Interviewer: What is the target, and where does the binder sit?

Designer: It is an Activator of Hsp90 ATPase homologue 1/2-like C-terminal domain-containing protein from Alphaproteobacteria, possibly just one domain of it. The site is a helical surface flanked by loops. All structures and outcomes here come from computation, not from experiment.

Interviewer: The target sequence is: MAGYKRIVEVDVPASAIYAAITSGVVNWWTTGSGDASEVGMVFSTRFGETYNHIKVAKLVPNECIEWDILEHYHANDTLKRDDEWTGTRILWNLIELDENRTRLEFTHEGLIESMECWDICEAGWNFFLLESLKPYLEKGEGQPFQHEQ

The starting binder, a 94-residue minibinder, is: MSEEQLKQRISNLKFEIRMLAAELKSLAKQLRRLINQYNNVAASSSGSSRRRRLRELMEMAAKLKKRIKKVVKEIEEDMEELAEVEAELEELER

The two are predicted to dock like this:
């Protein structure tokens, strides 16, 4: 139950948010490989040397998405632990307030304030949810992680 | 730089500064914990093991202080560049 939580209101239908999470992650979060659109599939995300392997644990069209973090490696010299997301869950709940306005209730279950990575991960989620996902959905102006070329 | 390149650079700098600020907060917490550990061990009645432990904690704190200084410098450099790029973009959009 304990974890990082954020409520975001977005001026789009729930279907747009659902699509961004299940098939559009590259547009607001980061790149990776695999398929996030079917239950049981495993996809990956990458931030330089940092990565996640994520299982799609539950899908209820336009209402609910659940992710299990199967494996996580955090490449950051400031941390003694490099795997703190492993075994945590990400819960996306979508509540349509009206035709073109939806409340996104985000929970990263198990990402708690006592973790070494808390400040870094909280800052990351605040950025990607509020300054990337929301503008991506409302204006097509996402700010996904930029990989060096 | 083109308007598009400037906007991309601004976005990258803002993200980097936020992540560096979060790292600084994490390092400050780690240093605070070390100082607390040092004070607790220093109040201990143990002899030679106490002295060795205090030396270890001081060495760890010195390493953290060095990393903190580096992160602060990187933030300052990024903030200076951000101001320059934002000013350049304003000129193009005038």
């Amino acid at each position: 139950m304990a974890g990082y939580k954020r409520i975001v209101e977005v001026d789009v239908p729930a279907s747009a948010i659902y699509a961004a999470i299940t098939s559009g992650v590259v547009n607001w979060w980061t790149t990776g490989s695999g398929d996030a659109s079917e239950v049981g599939m495993v996809f990956s995300t990458r931030f330089g040397e940092t990565y996640n392997h994520i299982k799609v644990a539950k899908l209820v069209p336009n209402e609910c998405i659940e992710w299990d973090i199967l494996e996580h490696y955090h490449a950051n010299d400031t941390l003694k632990r490099d795997d703190e997301w492993t075994g945590t869950r990400i819960l996306w709940n979508l509540i349509e307030l009206d035709e073109n306005r939806t409340r996104l209730e985000f929970t990263h279950e198990g990402l708690i304030e006592s973790m070494e990575c808390w400040d870094i991960c909280e800052a990351g989620w605040n950025f990607f949810l509020l300054e990337s996902l929301k503008p991506y959905l409302e204006k097509g102006e996402g700010q996904p992680f930029q990989h060096e070329q | 730089m083109s308007e598009e390149q400037l906007k991309q650079r601004i976005s990258n700098l803002k993200f980097e500064i936020r992540m560096l600020a979060a790292e600084l907060k994490s390092l400050a917490k780690q240093l605070r914990r070390l100082i607390n550990q040092y004070n607790n061990v220093a109040a201990s009645s143990s002899g030679s093991s106490r002295r060795r432990r205090l030396r270890e904690l001081m060495e760890m704190a010195a390493k953290l202080k060095k990393r903190i200084k580096k992160v602060v410098k990187e933030i300052e450099e990024d903030m200076e560049e951000l101001a320059e790029v934002e000013a350049e973009l304003e000129e193009l959009e005038r």

Which residues meet?

Designer: The target presents D119, I120, F127, F128 and E131 on its helical surface, T78 in one loop, and Q143, F145 and Q146 in another. The binder meets them mainly with its first helix.

Interviewer: Is the first round's binder variant, A22L/E23Q/R67Y, expected to keep, gain or lose binding?

Designer: It is likely to lose a great deal. Originally A22 rests against the target's I120, E23 against T78 and I120, and R67, from the second helix, against T78. The variant cannot be placed reliably. Leucine may crowd a spot that fits alanine, but any of the mutations could be responsible.

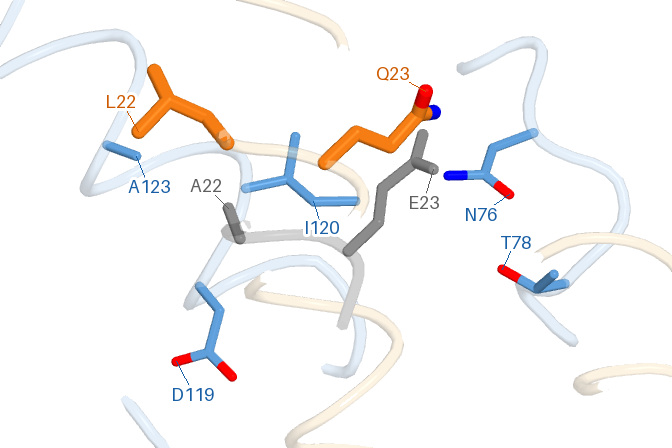
Binder mutations E23Q and A22L near target T78, D119 and I120, with old side chains gray, new ones orange and target residues blue. Here and below, any dashes link polar atoms that lie close in one sampled model; the text goes by what most predictions agree on, which may be fewer bonds.

Interviewer: Should Q8N/S11A/K25N be avoided?

Designer: Yes, predicted binding drops. Binder position 8 loses the target's Q146, position 11 gives up its hydrogen bond to Q143, and position 25 trades a salt bridge with D119 for a faint touch. All the new side chains are smaller, so lost reach is plausible, though I cannot apportion the blame.

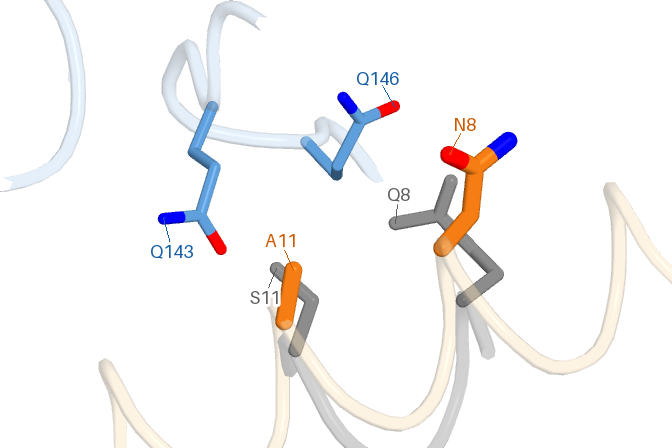
Binder mutations Q8N and S11A beside target Q143 and Q146.

Interviewer: Does S11Y/F15D/L27H gain or lose affinity against the incumbent, our best design so far?

Designer: It loses heavily in the prediction, and no dependable complex emerges. In the incumbent, S11 bonds to the target's Q143, L27 leans on T78, and F15 nestles among F127, F128 and F145. Putting a charged aspartate into that aromatic cluster is probably costly, although the other mutations may contribute.

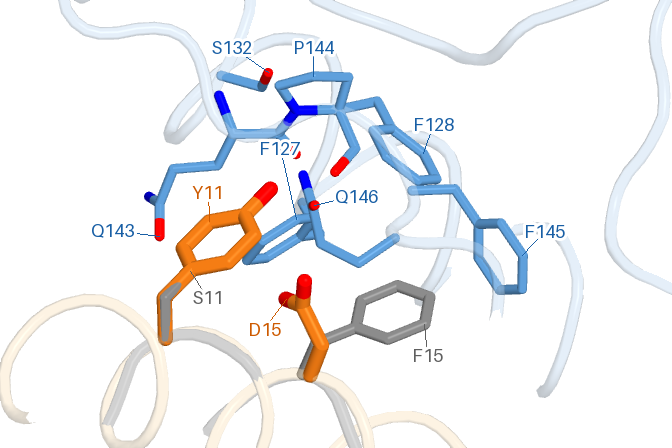
Binder mutations F15D and S11Y, laid onto the earlier design's pose, near target F127, F128, Q143 and F145.

Interviewer: Is K29S something I'd regret ordering?

Designer: Probably, since modelled binding gets worse. The binder's K29 lies along the target's D119 and forms a salt bridge with it. Serine, short and uncharged, only grazes D119, and the binder's A22 also loses contact with I120. This lone mutation suggests that a long, positive side chain helps hold this end of the interface.

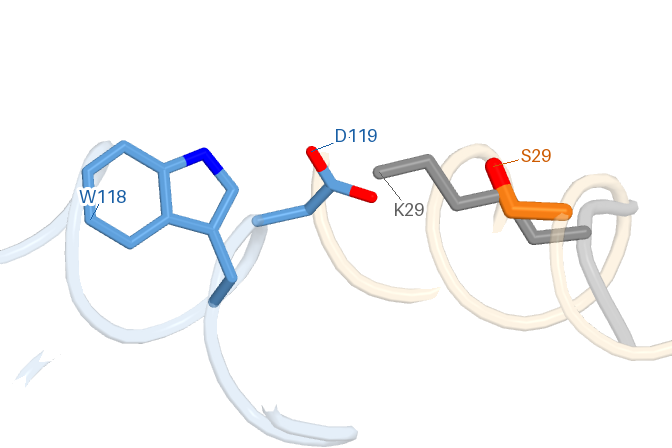
Binder mutation K29S near target W118 and D119.

Interviewer: Tell me if Q8S compromises binding.

Designer: No, predicted binding is about the same. Serine sits against the target's Q146, as glutamine does, so this edge position apparently does not require a long side chain. With no clear gain, the incumbent keeps Q8.

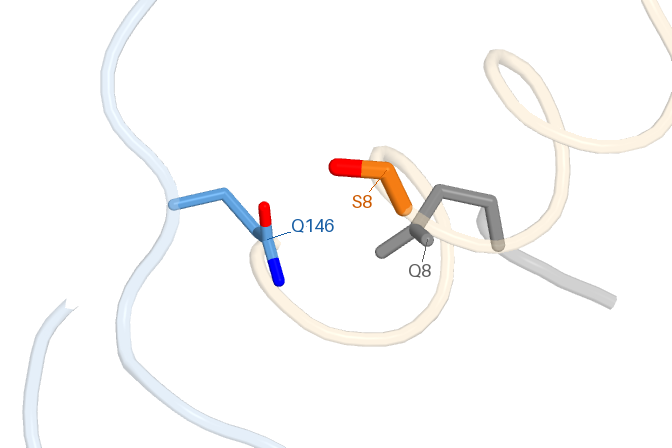
Binder mutation Q8S beside target Q146.

Interviewer: Would you expect Q8H/F15N/A22V to keep, gain or lose binding?

Designer: I would expect a large loss. The binder has no trustworthy placement, leaving nothing to compare with its old contacts to the target's Q146, phenylalanines and I120. Asparagine is neutral, but like aspartate it lacks the broad nonpolar ring of F15. That may explain both results, though neither variant changes F15 alone.

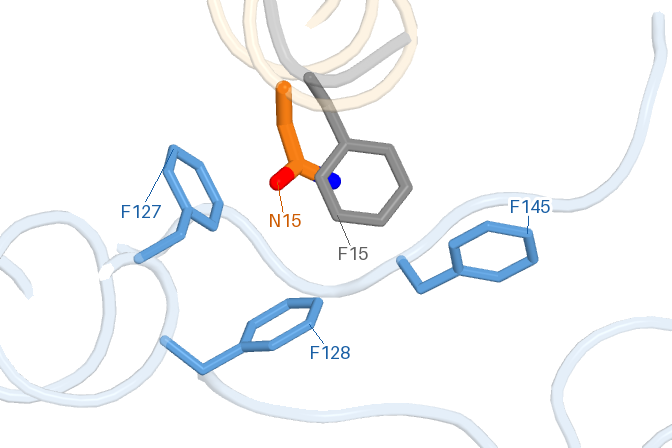
Binder mutation F15N facing target F127, F128 and F145.

Interviewer: Should I avoid N12V/A22V/K25M?

Designer: Yes, computed binding falls. Valine at binder position 22 reaches the target's D119 and A123 as well as I120. However, position 12 lets go of Q146, position 25 loses D119, and the unchanged E23 slips off T78. Perhaps valine nudges the helix away, or perhaps the two nonpolar replacements simply suit their polar partners poorly.

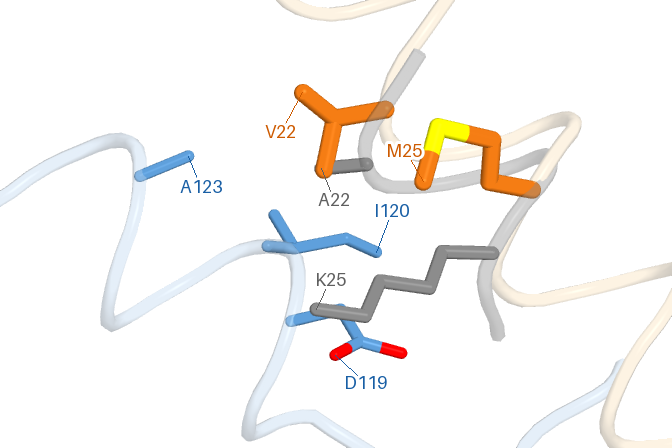
Binder mutations A22V and K25M near target D119, I120 and A123.

Interviewer: Explain whether S26A gains or loses affinity compared with the incumbent.

Designer: It gains predicted affinity and becomes the incumbent. The binder's serine only brushes the target's E116 and D119, and alanine does the same while also brushing T78. Meanwhile, K25 loses its salt bridge to D119 and R67 leaves T78, so the contacts do not explain the gain. Alanine's stronger preference for helices might.

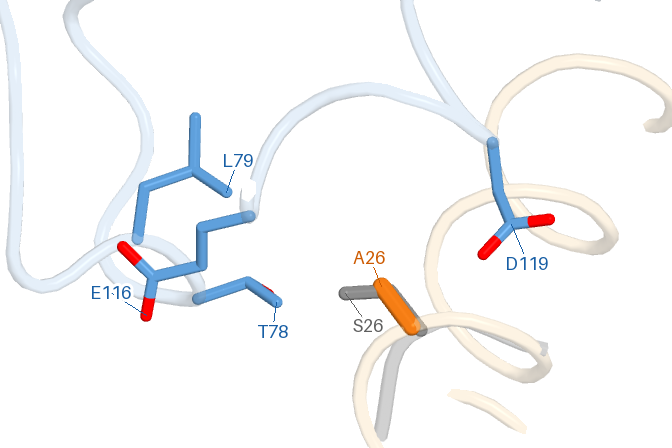
Binder mutation S26A near target T78, E116 and D119.

Interviewer: Would I regret ordering S11A/M19I/A22G?

Designer: No, it improves modelled binding, and all three mutations carry forward. Binder A11 rests on the target's Q143 without serine's hydrogen bond. M19 spans I120, A123 and G124 in the previous incumbent, whereas isoleucine contacts just I120. G22 only skims D119 and I120, and the binder's Q30 loses its hydrogen bond to the T78 backbone. Less bulk might let the helices settle together, but the contacts show no clear cause. S11A also appears in an earlier losing variant, so its own effect is unknown.

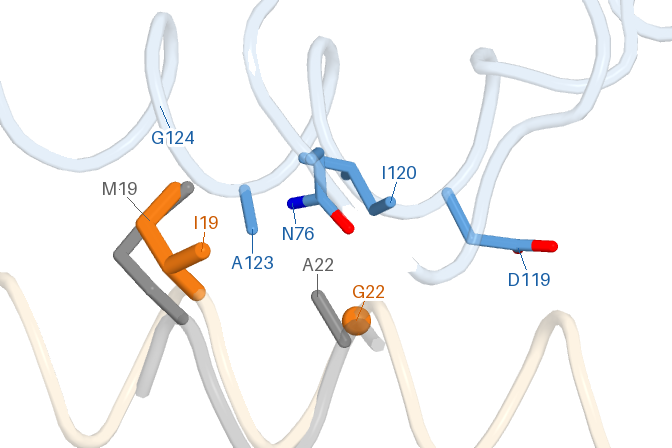
Binder mutations M19I and A22G near target D119, I120, A123 and G124.

Interviewer: Does K14N/R52Q/E90A compromise binding?

Designer: It doesn't. It is predicted to strengthen it, and this becomes the incumbent. The binder's K14 hardly reaches the target's F127 and Q143, while asparagine lies against F127 and hydrogen-bonds to Q143. A compact amide seems well suited to a spot between a ring and another amide. Positions 52 and 90, in the second helix, stay off the target before and after. K14N is therefore the likeliest contributor, though it is not tested alone.

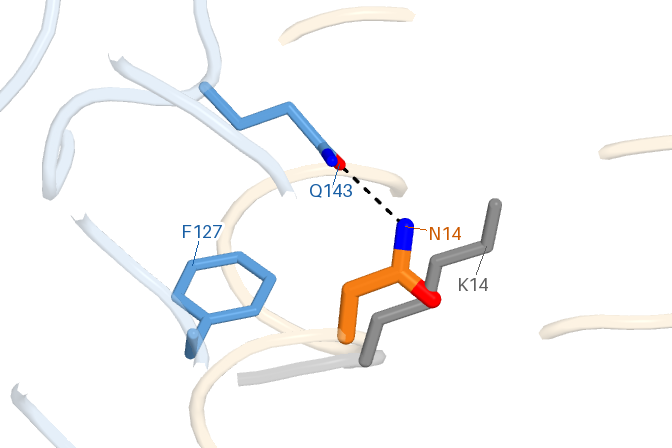
Binder mutation K14N beside target F127 and Q143.

Interviewer: Is L24G/S49D/R51G likely to keep, gain or lose binding?

Designer: It is likely to keep it, and the incumbent stays. None of these binder positions engages the target consistently in either design. Next to position 24, E23 loses its hydrogen bond and packing with the target's T78. Glycine may loosen the helix there, but with no evident overall cost.

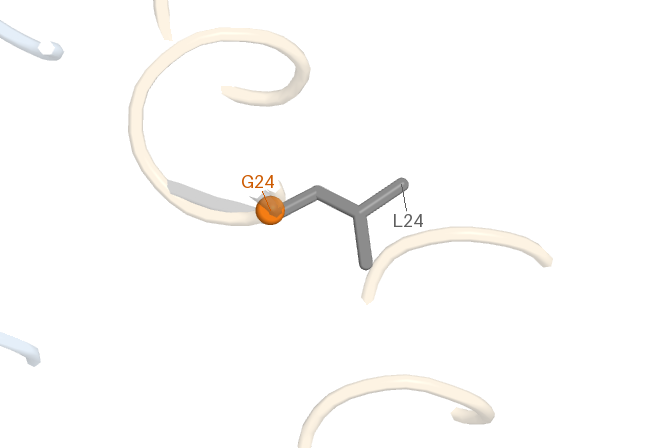
Binder mutation L24G, with no target residue close enough to be drawn.

Interviewer: Should R18P/E23P/K25Q be avoided?

Designer: Yes, predicted binding drops sharply, with no credible docking. In the incumbent, R18 lies over the target's F127 and forms a salt bridge with E131. E23 hydrogen-bonds to N76 and T78 and rests on I120, while K25 touches D119. Besides replacing these side chains, the variant puts two prolines inside the binding helix. Proline cannot donate a backbone hydrogen bond, so the helix probably distorts.

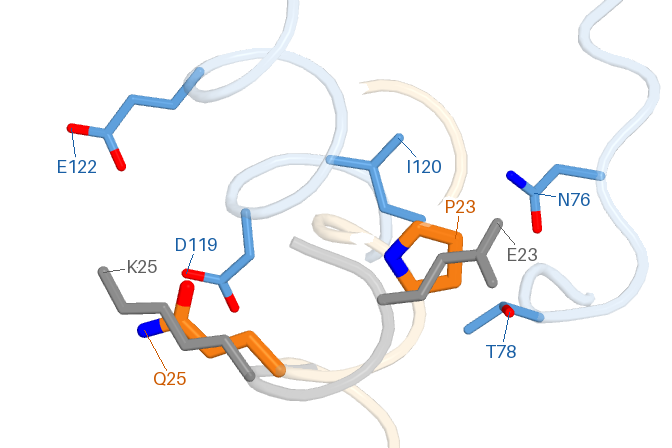
Binder mutations E23P and K25Q, laid onto the earlier design's pose, near target N76, T78, D119 and I120.

Interviewer: Does M60D gain or lose affinity relative to the incumbent?

Designer: Neither. Computed affinity is roughly conserved, and M60 stays. This position in the binder's second helix has no lasting contact with the target as methionine or aspartate, which probably explains why a new charge is tolerated.

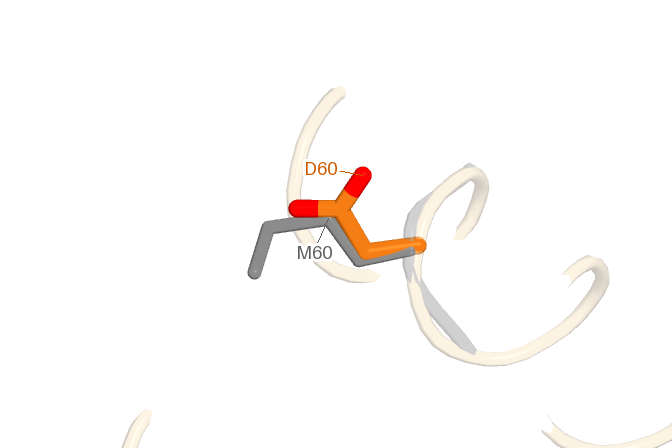
Binder mutation M60D, with no target residue near enough to show.

Interviewer: Is L64I an order I'd regret?

Designer: Not really, as predicted binding is essentially unchanged. Both leucine and isoleucine sit off the interface in the second helix, and the swap preserves size and hydrophobicity. The incumbent keeps L64.

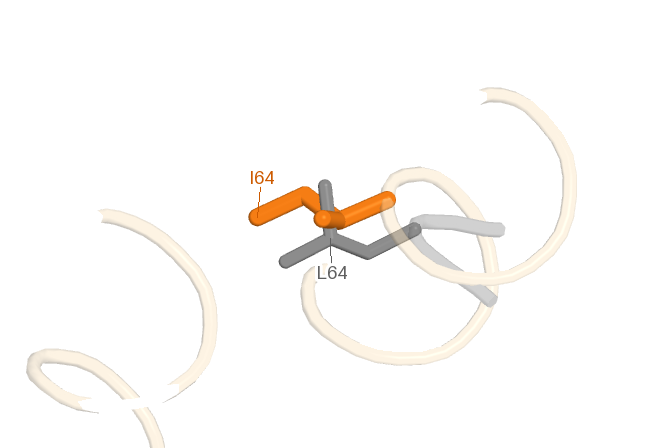
Binder mutation L64I, with no target residue within drawing range.

Interviewer: Tell me whether E23S/K25Y/A26R compromises binding.

Designer: Yes, severely in the prediction, which finds no convincing arrangement of the pair. Serine may be too short for the bonds that the binder's E23 makes to the target's N76 and T78. Tyrosine and arginine add bulk beside D119, which K25 contacts and A26 just brushes. Lost bonds and crowding are both plausible causes.

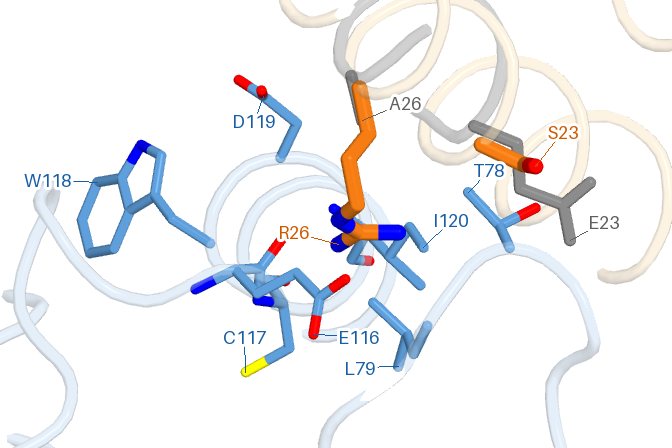
Binder mutations E23S and A26R, laid onto the earlier design's pose, near target T78, E116, D119 and I120.

Interviewer: And is E23H/K25Y/K29R expected to keep, gain or lose binding?

Designer: It is expected to lose a lot, and its position on the target is uncertain. Arginine retains the charge that K29 pairs with the target's D119, but histidine removes the E23 carboxylate facing N76 and T78, and tyrosine again replaces K25 beside D119. Every variant that alters E23 fares far worse, though always alongside other mutations.

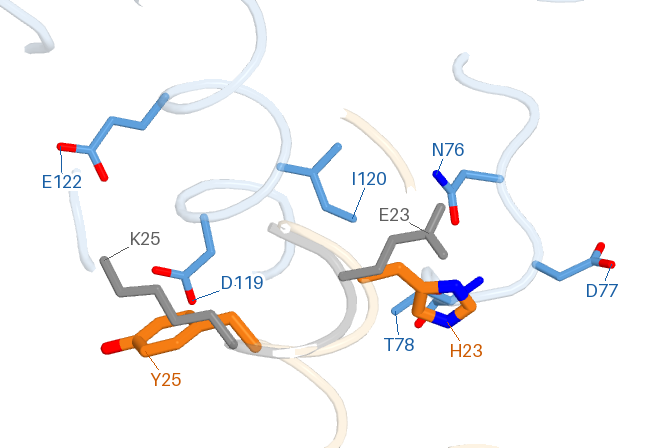
Binder mutations E23H and K25Y, laid onto the earlier design's pose, near target N76, T78, D119 and I120.

Interviewer: Which design is best overall?

Designer: The one carrying S11A/K14N/M19I/A22G/S26A/R52Q/E90A. It is predicted to bind far better than the start, with a confidently modelled interface.

Its sequence is: MSEEQLKQRIANLNFEIRILAGELKALAKQLRRLINQYNNVAASSSGSSRRQRLRELMEMAAKLKKRIKKVVKEIEEDMEELAEVEAELAELER

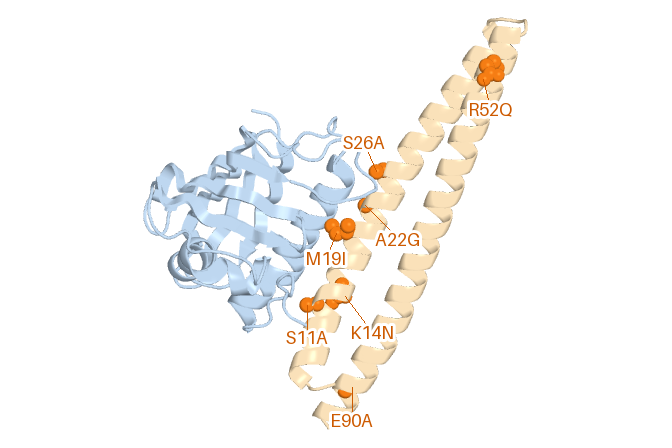
The whole final complex, with the target pale blue, the binder pale orange and side chains that differ from the start as orange spheres.

Interviewer: So what does this target want from a binder?

Designer: The predictions favor an unbroken helix with an aromatic ring at binder position 15, against the target's F127, F128 and F145. Nearby, R18 covers F127 and pairs with E131, and the amide of N14 bonds to Q143. Binder Q8, A11 and N12 line the loop bearing Q143 and Q146, with serine also tolerated at 8.

Further along, they favor nonpolar I19 against the target's I120 and L27 against T78, glutamate at 23 for N76 and T78, and small residues at 22 and 26. Lysine at 29 supplies the salt bridge to D119, while K25 lies alongside without needing one.

They disfavor prolines in this helix, small polar replacements for F15, bulk at 22 or 26, and losing E23 or K29. Only the preferences for K29 and A26 over serine rest on single mutations, so the others are inferences from combined changes and modelled contacts.